User: What is the target, and where does this nanobody sit on it?

Target sequence: MKLKTTGVATFACDTPKGKVELLRVMPGLAAEEVLQDVVKMLSCMTELTRRAMARPDDVEVLMRSGYYLNGMAKALVEDLLLGLHGESGATAH

Starting nanobody: DVQLVESGGGLVQPGGSLRLSCAASESISSFLYIAWYRQGPGEQRELVAVIWSSGSTNYADSVKGRFTISRDNAKNMVYLLMSNLRPEDTAVYYCNRPGNRPWGQGTQVTVSS

The predicted pose of the binder on its target:
């Protein structure tokens, strides 16, 4: 049985009113496809950081974009880790 | 390896409350997370709640707003406070941590009128 997302992990975004759970991982997504997207998000974050260092006038928008990508990527990985101990992965009998 | 032992289950009426305990034989602060799962009769085990090393928590939709996971690092305890219990919460509840360890015996929660 292939590892799938649980749908329990969320991205909690910092707001002036405190942390808000802005996004939730959808359950039932195949782990391999999710991890491919995480790799793409990490690659984007690397490029955003590089450009922010080179473009002082764009730092805020570039770093804000990276913040959201980081939050989404983290939630996806957290959700997959939780799935490793689910019924599909942990119990032998 | 760290052993986790579940306790605190019982029989309760709908709308009632219970607090489950997960006792660890060693420090829980080194684990990335500790989570509660449950398995109802004839059902697959499902994730219920997680507490991350950061202190952040997440919940399955079916229990959000009714259950609260918490921990006490000094006592090596993780708790699941269950409120407004419903018959569909009837299950054996298990706690677990990252790594490939066998499940514990669990603790039975039965909600019936």
């Amino acid at each position: 049985m292939k590892l799938k997302t649980t749908g329990v992990a969320t991205f909690a975004c910092d707001t002036p009113k405190g942390k808000v759970e802005l996004l939730r991982v959808m359950p039932g997504l195949a782990a391999e496809e999710v991890l491919q997207d995480v790799v793409k998000m990490l690659s984007c974050m690397t490029e955003l950081t590089r450009r922010a260092m080179a473009r002082p006038d764009d730092v805020e928008v570039l770093m804000r974009s990276g913040y959201y990508l980081n939050g989404m990527a983290k939630a996806l990985v957290e959700d997959l880790l939780l799935g490793l101990h689910g019924e599909s992965g942990a119990t032998a009998h | 390896d760290v052993q986790l032992v579940e306790s605190g289950g019982g029989l309760v009426q709908p709308g009632g409350s219970l607090r489950l305990s997960c006792a660890a034989s060693e420090s829980i602060s080194s684990f990335l997370y500790i989570a509660w799962y449950r398995q109802g009769p004839g059902e697959q085990r499902e994730l219920v709640a997680v507490i991350w090393s950061s202190g952040s928590t997440n919940y399955a939709d079916s229990v959000k707003g009714r259950f609260t996971i918490s921990r006490d690092n000094a006592k090596n305890m993780v708790y699941l406070l269950m409120s407004n219990l419903r018959p569909e919460d009837t299950a054996v509840y298990y706690c677990n941590r990252p790594g490939n360890r066998p499940w514990g015996q669990g603790t039975q929660v039965t909600v019936s009128s």

Advisor: The target is a DUF3077 domain-containing protein from Pseudomonas. The site spans a helical face from Lys74 to Gly86, strand and loop residues between Thr6 and Arg24, and the C-terminal tail. Numbering is sequential along each chain, with no antibody scheme. All structures and binding effects here are predictions, not experimental measurements.

User: The first step is p.Tyr59Thr in the binder's CDR2, where the tyrosine grazes target Val8. Tell me plainly whether it helps or harms binding.

Advisor: Neither, really, in the prediction. Threonine grazes Val8 too, so the ring seems dispensable. The starting design remains the current lead.

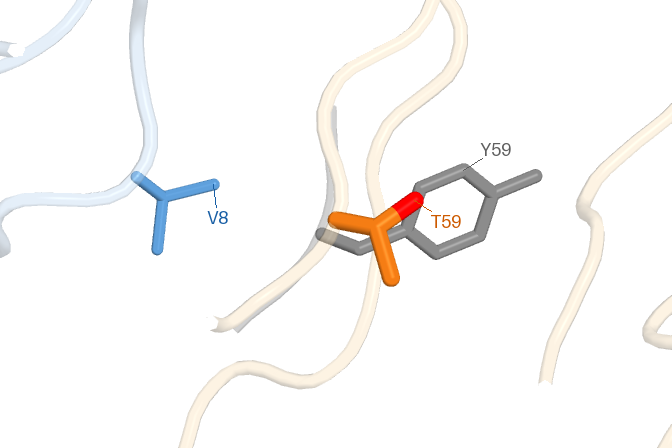
Close-up of p.Tyr59Thr by target Val8, with the old side chain gray, the new one orange and the target blue. Each close-up shows one of several predicted models, with close polar atoms joined by dashes; a bond that most other predictions lack is treated as absent in the text.

User: Next come p.Tyr33Trp, p.Thr57Ile and p.Gly99Leu. Tyr33 lies against target Leu81 and Leu82 and hydrogen-bonds to His85 and the Leu81 backbone. Thr57 skims target Glu21, and Gly99's backbone bonds to target His85. Is this variant a weaker or stronger partner?

Advisor: Weaker, the model suggests, so it is dropped. It has no reliable placement on the target, and no single mutation can be blamed.

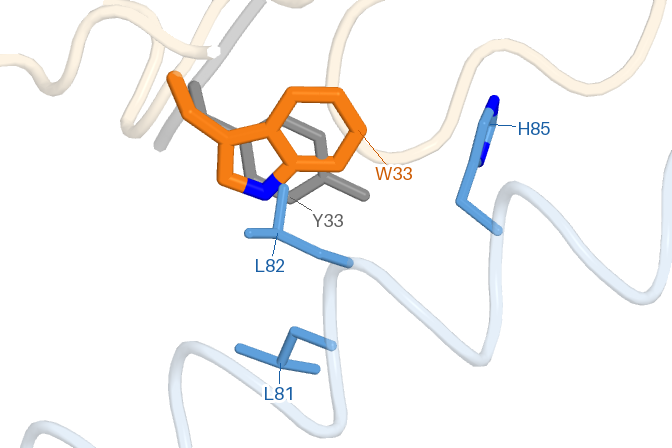
Close-up of p.Tyr33Trp with target Leu81, Leu82 and His85.

User: Phe31 in CDR1 has no lasting contact with the target. Can I order p.Phe31Tyr without worrying about losing binding?

Advisor: Yes, predicted binding holds about steady. Tyrosine finds no stable partner either, which probably explains why. The current lead stays.

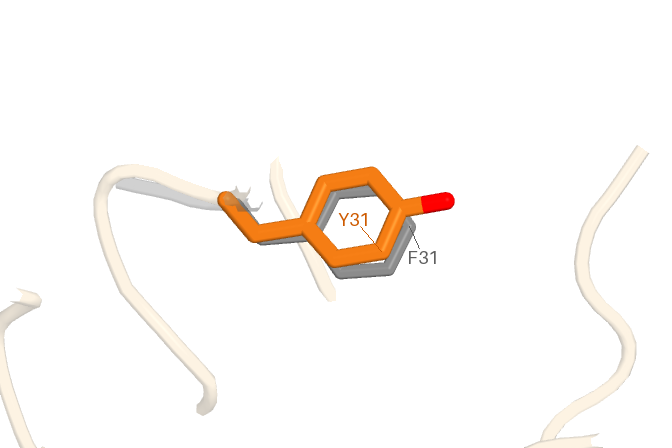
Close-up of p.Phe31Tyr, with no target residue near enough to draw.

User: Does combining p.Leu32Ile, p.Asn58Ser and p.Tyr59Ser sacrifice binding strength? Leu32 and Tyr59 brush target Leu81 and Val8, respectively. Asn58 rests on target Val8 and Ala9 and hydrogen-bonds to Thr10.

Advisor: Yes, predicted strength is sacrificed, and the variant is set aside. Its position is uncertain. Serine may be too short to replace Asn58, but this step doesn't isolate that mutation.

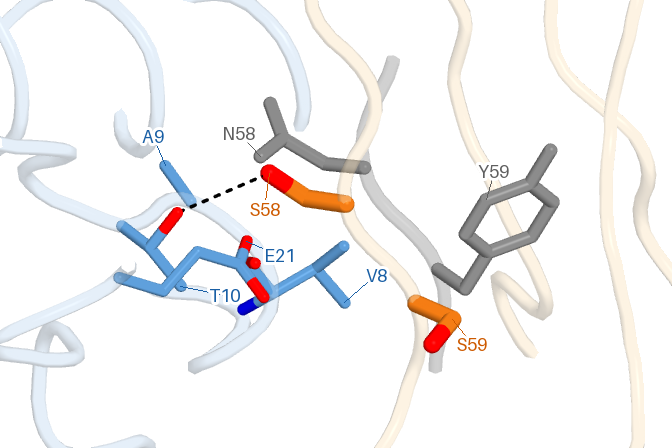
Close-up of p.Asn58Ser and p.Tyr59Ser with target Val8, Ala9, Thr10 and Glu21.

User: Take p.Tyr33Phe, p.Ser56Arg and p.Tyr59Asp. Tyr33 hydrogen-bonds to the target helix, Ser56 in CDR2 has no steady partner, and Tyr59 grazes target Val8. Do they help or harm?

Advisor: They help, by prediction, and this becomes the current lead. Phe33 gives up the hydroxyl's bonds but lies against target Leu81, Leu82 and His85. Arg56 forms a salt bridge with target Glu78, despite the positive Lys74 nearby, and Asp59 skims target Val8 and Arg24. Binder Tyr37 gains a hydrogen bond to the target's Leu82 backbone, while binder Lys64 loses its salt bridge to Glu21. The new charge pair plausibly contributes, though the mutations share the credit.

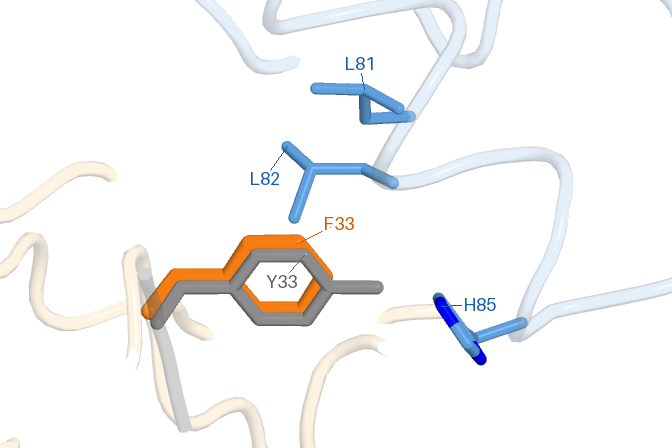
Close-up of p.Tyr33Phe with target Leu81, Leu82 and His85.

User: Arg56 now pairs with target Glu78, close to Lys74. Is the p.Arg56Leu variant a weaker or stronger partner?

Advisor: Much weaker, it appears from the model, which finds no dependable binding position. Leucine cannot pair with Glu78, and that loss probably outweighs any relief from Lys74's repulsion. Arg56 stays.

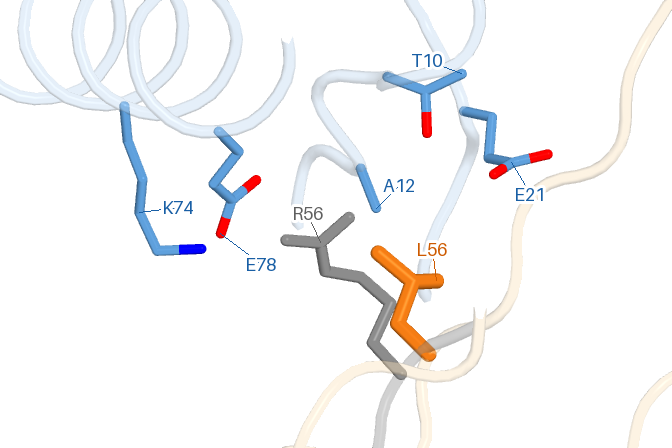
Close-up of p.Arg56Leu with target Thr10, Ala12, Glu21, Lys74 and Glu78.

User: Can I order p.Arg56Asn, p.Thr57His and p.Arg97Ser together without losing binding? Arg56 bridges to target Glu78, while Thr57 and Arg97 lightly touch target Glu21 and His85, respectively.

Advisor: No, predicted binding drops sharply, so none is kept. The complex is too uncertain to show contacts, but losing the salt bridge is a likely factor.

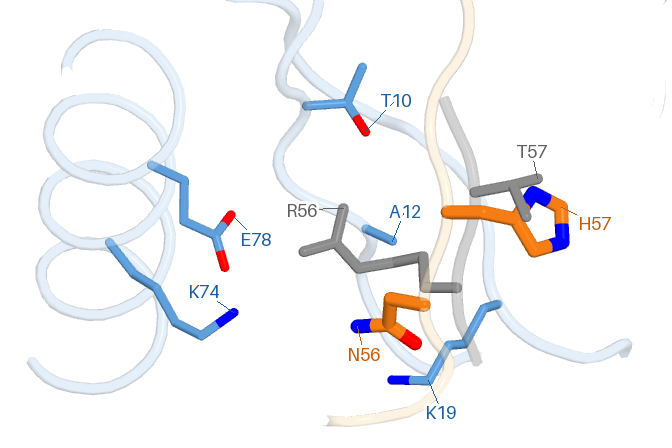
Close-up of p.Arg56Asn and p.Thr57His with target Thr10, Ala12, Lys19, Lys74 and Glu78.

User: Do p.Leu32Phe, p.Val50Thr and p.Arg56Pro sacrifice strength? Leu32 brushes target Leu81, Val50 sits against target Leu82, and Arg56 pairs with target Glu78.

Advisor: Yes, a great deal in the prediction, and the current lead stands. No trustworthy arrangement emerges. Proline removes the charge and constrains the loop, while threonine brings a hydroxyl to a hydrophobic contact, so several causes are possible.

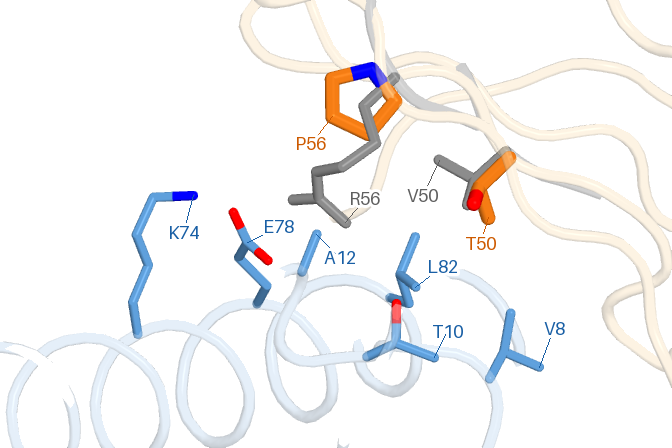
Close-up of p.Val50Thr and p.Arg56Pro, laid onto the earlier design's pose, with target Val8, Thr10, Ala12, Lys74, Glu78 and Leu82.

User: Now p.Thr57Gln, p.Asn96Thr and p.Gly99Arg. Thr57 skims target Glu21. In CDR3, Asn96 grazes target His85 and Gly99's backbone bonds to it. Plainly, help or harm?

Advisor: Help, the model says, and all three enter the current lead. Thr96 both presses against target His85 and hydrogen-bonds to it, and binder Trp103 gains contact with target Gly89. Gln57 still only skims Glu21, while Arg99 loses the backbone bond and has no steady partner. Threonine's hydroxyl and methyl may suit the histidine ring, though its effect isn't isolated.

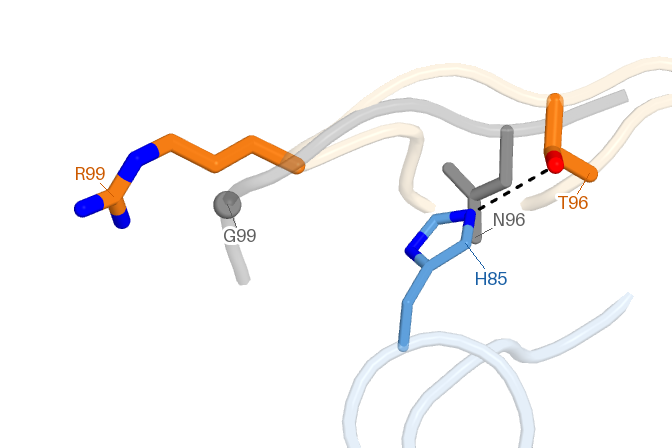
Close-up of p.Asn96Thr and p.Gly99Arg with target His85.

User: Ser54 in CDR2 makes no regular target contact. Is the p.Ser54Asp variant a weaker or stronger partner?

Advisor: Stronger, by prediction, making it the current lead. Asp54 forms a salt bridge with target Lys74, and binder Asn58 gains a hydrogen bond to target Glu21. The negative charge may also ease the repulsion between that lysine and binder Arg56.

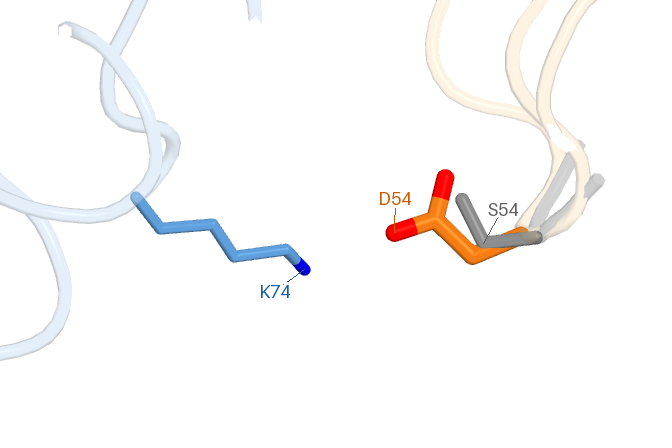
Close-up of p.Ser54Asp with target Lys74.

User: Can I order p.Phe33Tyr, p.Ser53Asn and p.Arg56Ser without worrying? Phe33 rests on target Leu82 and His85, Ser53 has no steady partner, and Arg56 pairs with target Glu78.

Advisor: No, binding is expected to fall steeply, and the variant is discarded. The model cannot place it reliably. The missing arginine is a suspect, although the other mutations may contribute.

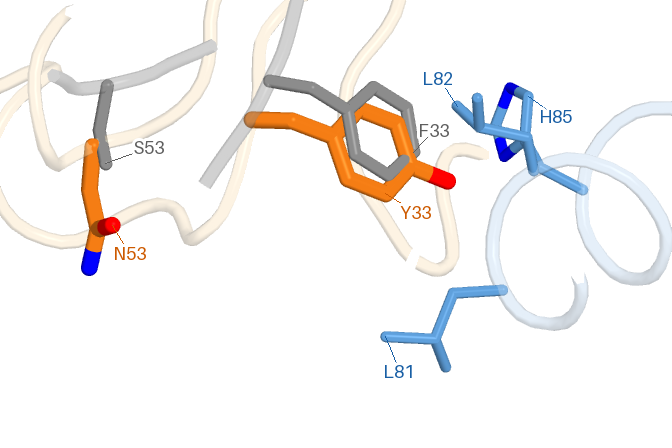
Close-up of p.Phe33Tyr and p.Ser53Asn with target Leu81, Leu82 and His85.

User: Do p.Thr96Gly, p.Arg97His and p.Pro102Glu sacrifice strength? Thr96 and the Arg97 backbone both bond to target His85, and Pro102 brushes target Ala90.

Advisor: Yes, much of the computed strength goes, so the current lead holds. His97 keeps the backbone bond, but Gly96 hardly reaches His85 and Glu102 has no stable contact. Binder Tyr37 and Arg45 lose their bonds to the target backbone at Leu82 and Gly86, and binder Trp103 leaves Gly86. Removing the threonine side chain may help loosen this whole patch.

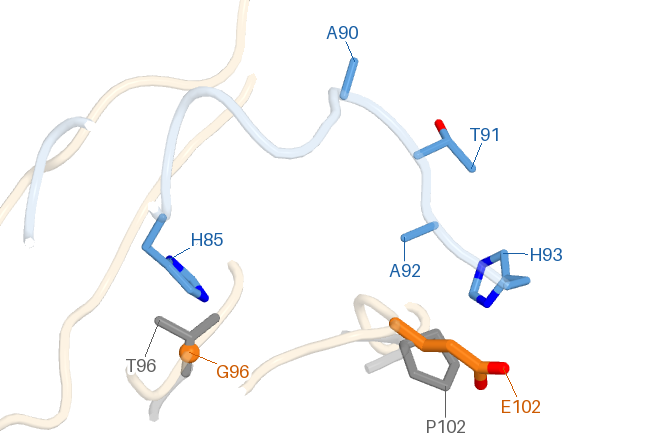
Close-up of p.Pro102Glu and p.Thr96Gly with target His85 and Ala90 through His93.

User: What about p.Arg56Ser alone, replacing the partner of target Glu78? Does it help or harm?

Advisor: It harms predicted binding greatly, and arginine is retained. Ser56 merely grazes target Lys74, and binder Asp54 now sits near the similarly charged target Glu78. Binder Phe33, Leu47 and Asn58 lose their respective contacts with target Leu82, Thr6 and Glu21. Arginine seems both to anchor the loop and to offset the neighbouring acids.

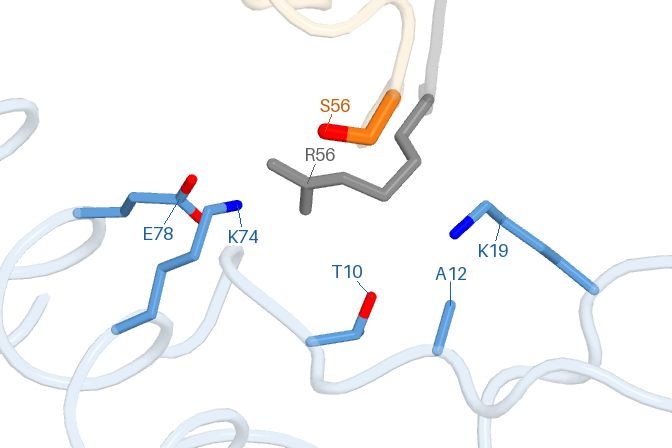
Close-up of p.Arg56Ser with target Thr10, Ala12, Lys19, Lys74 and Glu78.

User: Is a variant with p.Arg56Gln, p.Thr96Ile and p.Pro98Ala weaker or stronger? Arg56 pairs with target Glu78, Thr96 bonds to target His85, and Pro98 brushes that histidine.

Advisor: Far weaker, as modelled, and it isn't kept. Its placement is unresolved, but glutamine lacks the charge and isoleucine the hydroxyl, so both polar contacts probably suffer.

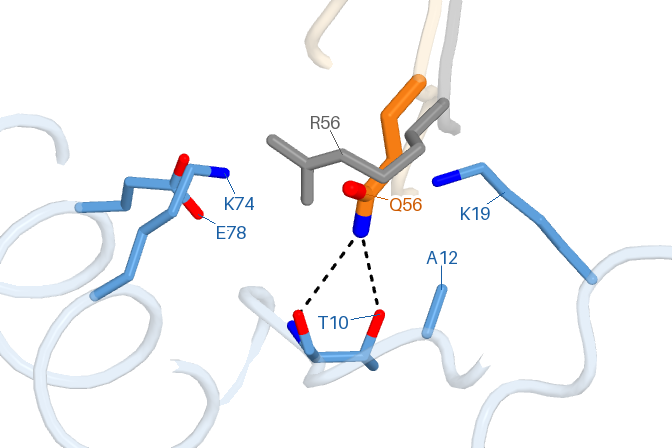
Close-up of p.Arg56Gln with target Thr10, Ala12, Lys19, Lys74 and Glu78.

User: Can I order p.Ile34Val, p.Asp59Thr and p.Asn100Gln without losing binding? Ile34 has no consistent target contact, Asp59 grazes target Val8, and Asn100 grazes target His85.

Advisor: Yes, binding is predicted to improve, and this becomes the current lead. The new residues touch the target as little as the old ones, so the contacts don't explain the gain.

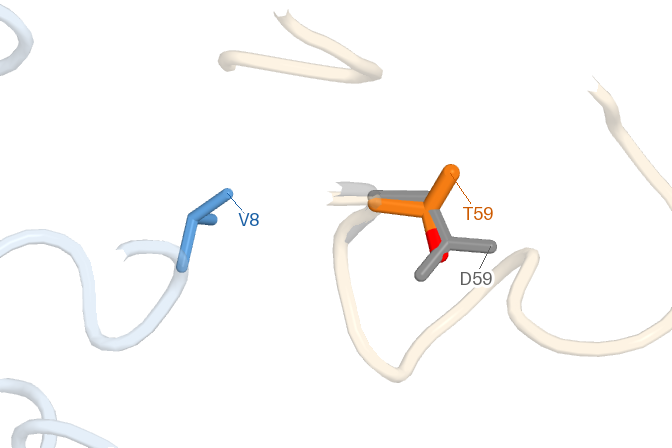
Close-up of p.Asp59Thr with target Val8.

User: Do p.Phe33Tyr, p.Pro98Val and p.Gln100Lys sacrifice strength? Phe33 lies against target Leu82 and His85, while Pro98 and Gln100 just reach that histidine.

Advisor: Yes, the predicted loss is large, and the current lead is unchanged. Tyr33 adds hydrogen bonds to target His85 and the Leu81 backbone, while Val98 and Lys100 remain marginal. However, binder Arg45, Pro102 and Trp103 lose their respective contacts with target Gly89, Ala92 and Gly86. A looser hold on the tail may outweigh the added bonds, though which mutation causes it is unclear.

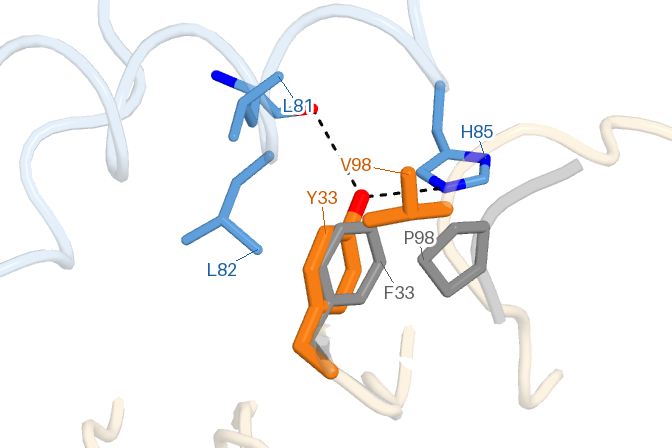
Close-up of p.Phe33Tyr and p.Pro98Val with target Leu81, Leu82 and His85.

User: Which design comes out best, and what does this target want?

Advisor: The design from step 15 is predicted to bind far better than the start, with a confidently modelled interface. It carries p.Tyr33Phe, p.Ile34Val, p.Ser54Asp, p.Ser56Arg, p.Thr57Gln, p.Tyr59Thr, p.Asn96Thr, p.Gly99Arg and p.Asn100Gln.

Final sequence: DVQLVESGGGLVQPGGSLRLSCAASESISSFLFVAWYRQGPGEQRELVAVIWSDGRQNTADSVKGRFTISRDNAKNMVYLLMSNLRPEDTAVYYCTRPRQRPWGQGTQVTVSS

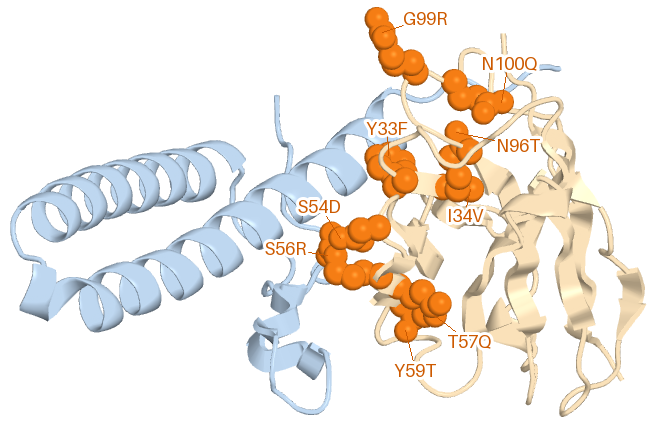
The whole final complex, with the target pale blue, the binder pale orange and side chains that differ from the start as orange spheres.

The predictions most clearly favor arginine at binder position 56, facing target Glu78. They also favor aspartate at 54, although its salt bridge to target Lys74 is not among the final design's contacts.

Around target Leu82, they favor hydrophobic and aromatic side chains: binder Phe33, Leu47, Val50 and Trp52. Target His85 is held by binder Phe33, Tyr37, the Arg97 backbone and the small, hydrogen-bonding Thr96. On the strands, binder Asn58 bonds to target Thr10 and Glu21, and binder Asp61 pairs with target Arg24. Binder Arg45, Tyr94, Pro102 and Trp103 hold the target's tail.

The predictions argue against uncharged replacements for Arg56 and, less certainly because those mutations come in groups, against shortening Asn58, removing Thr96's hydroxyl or trading tail contacts for extra hydrogen bonds to the helix.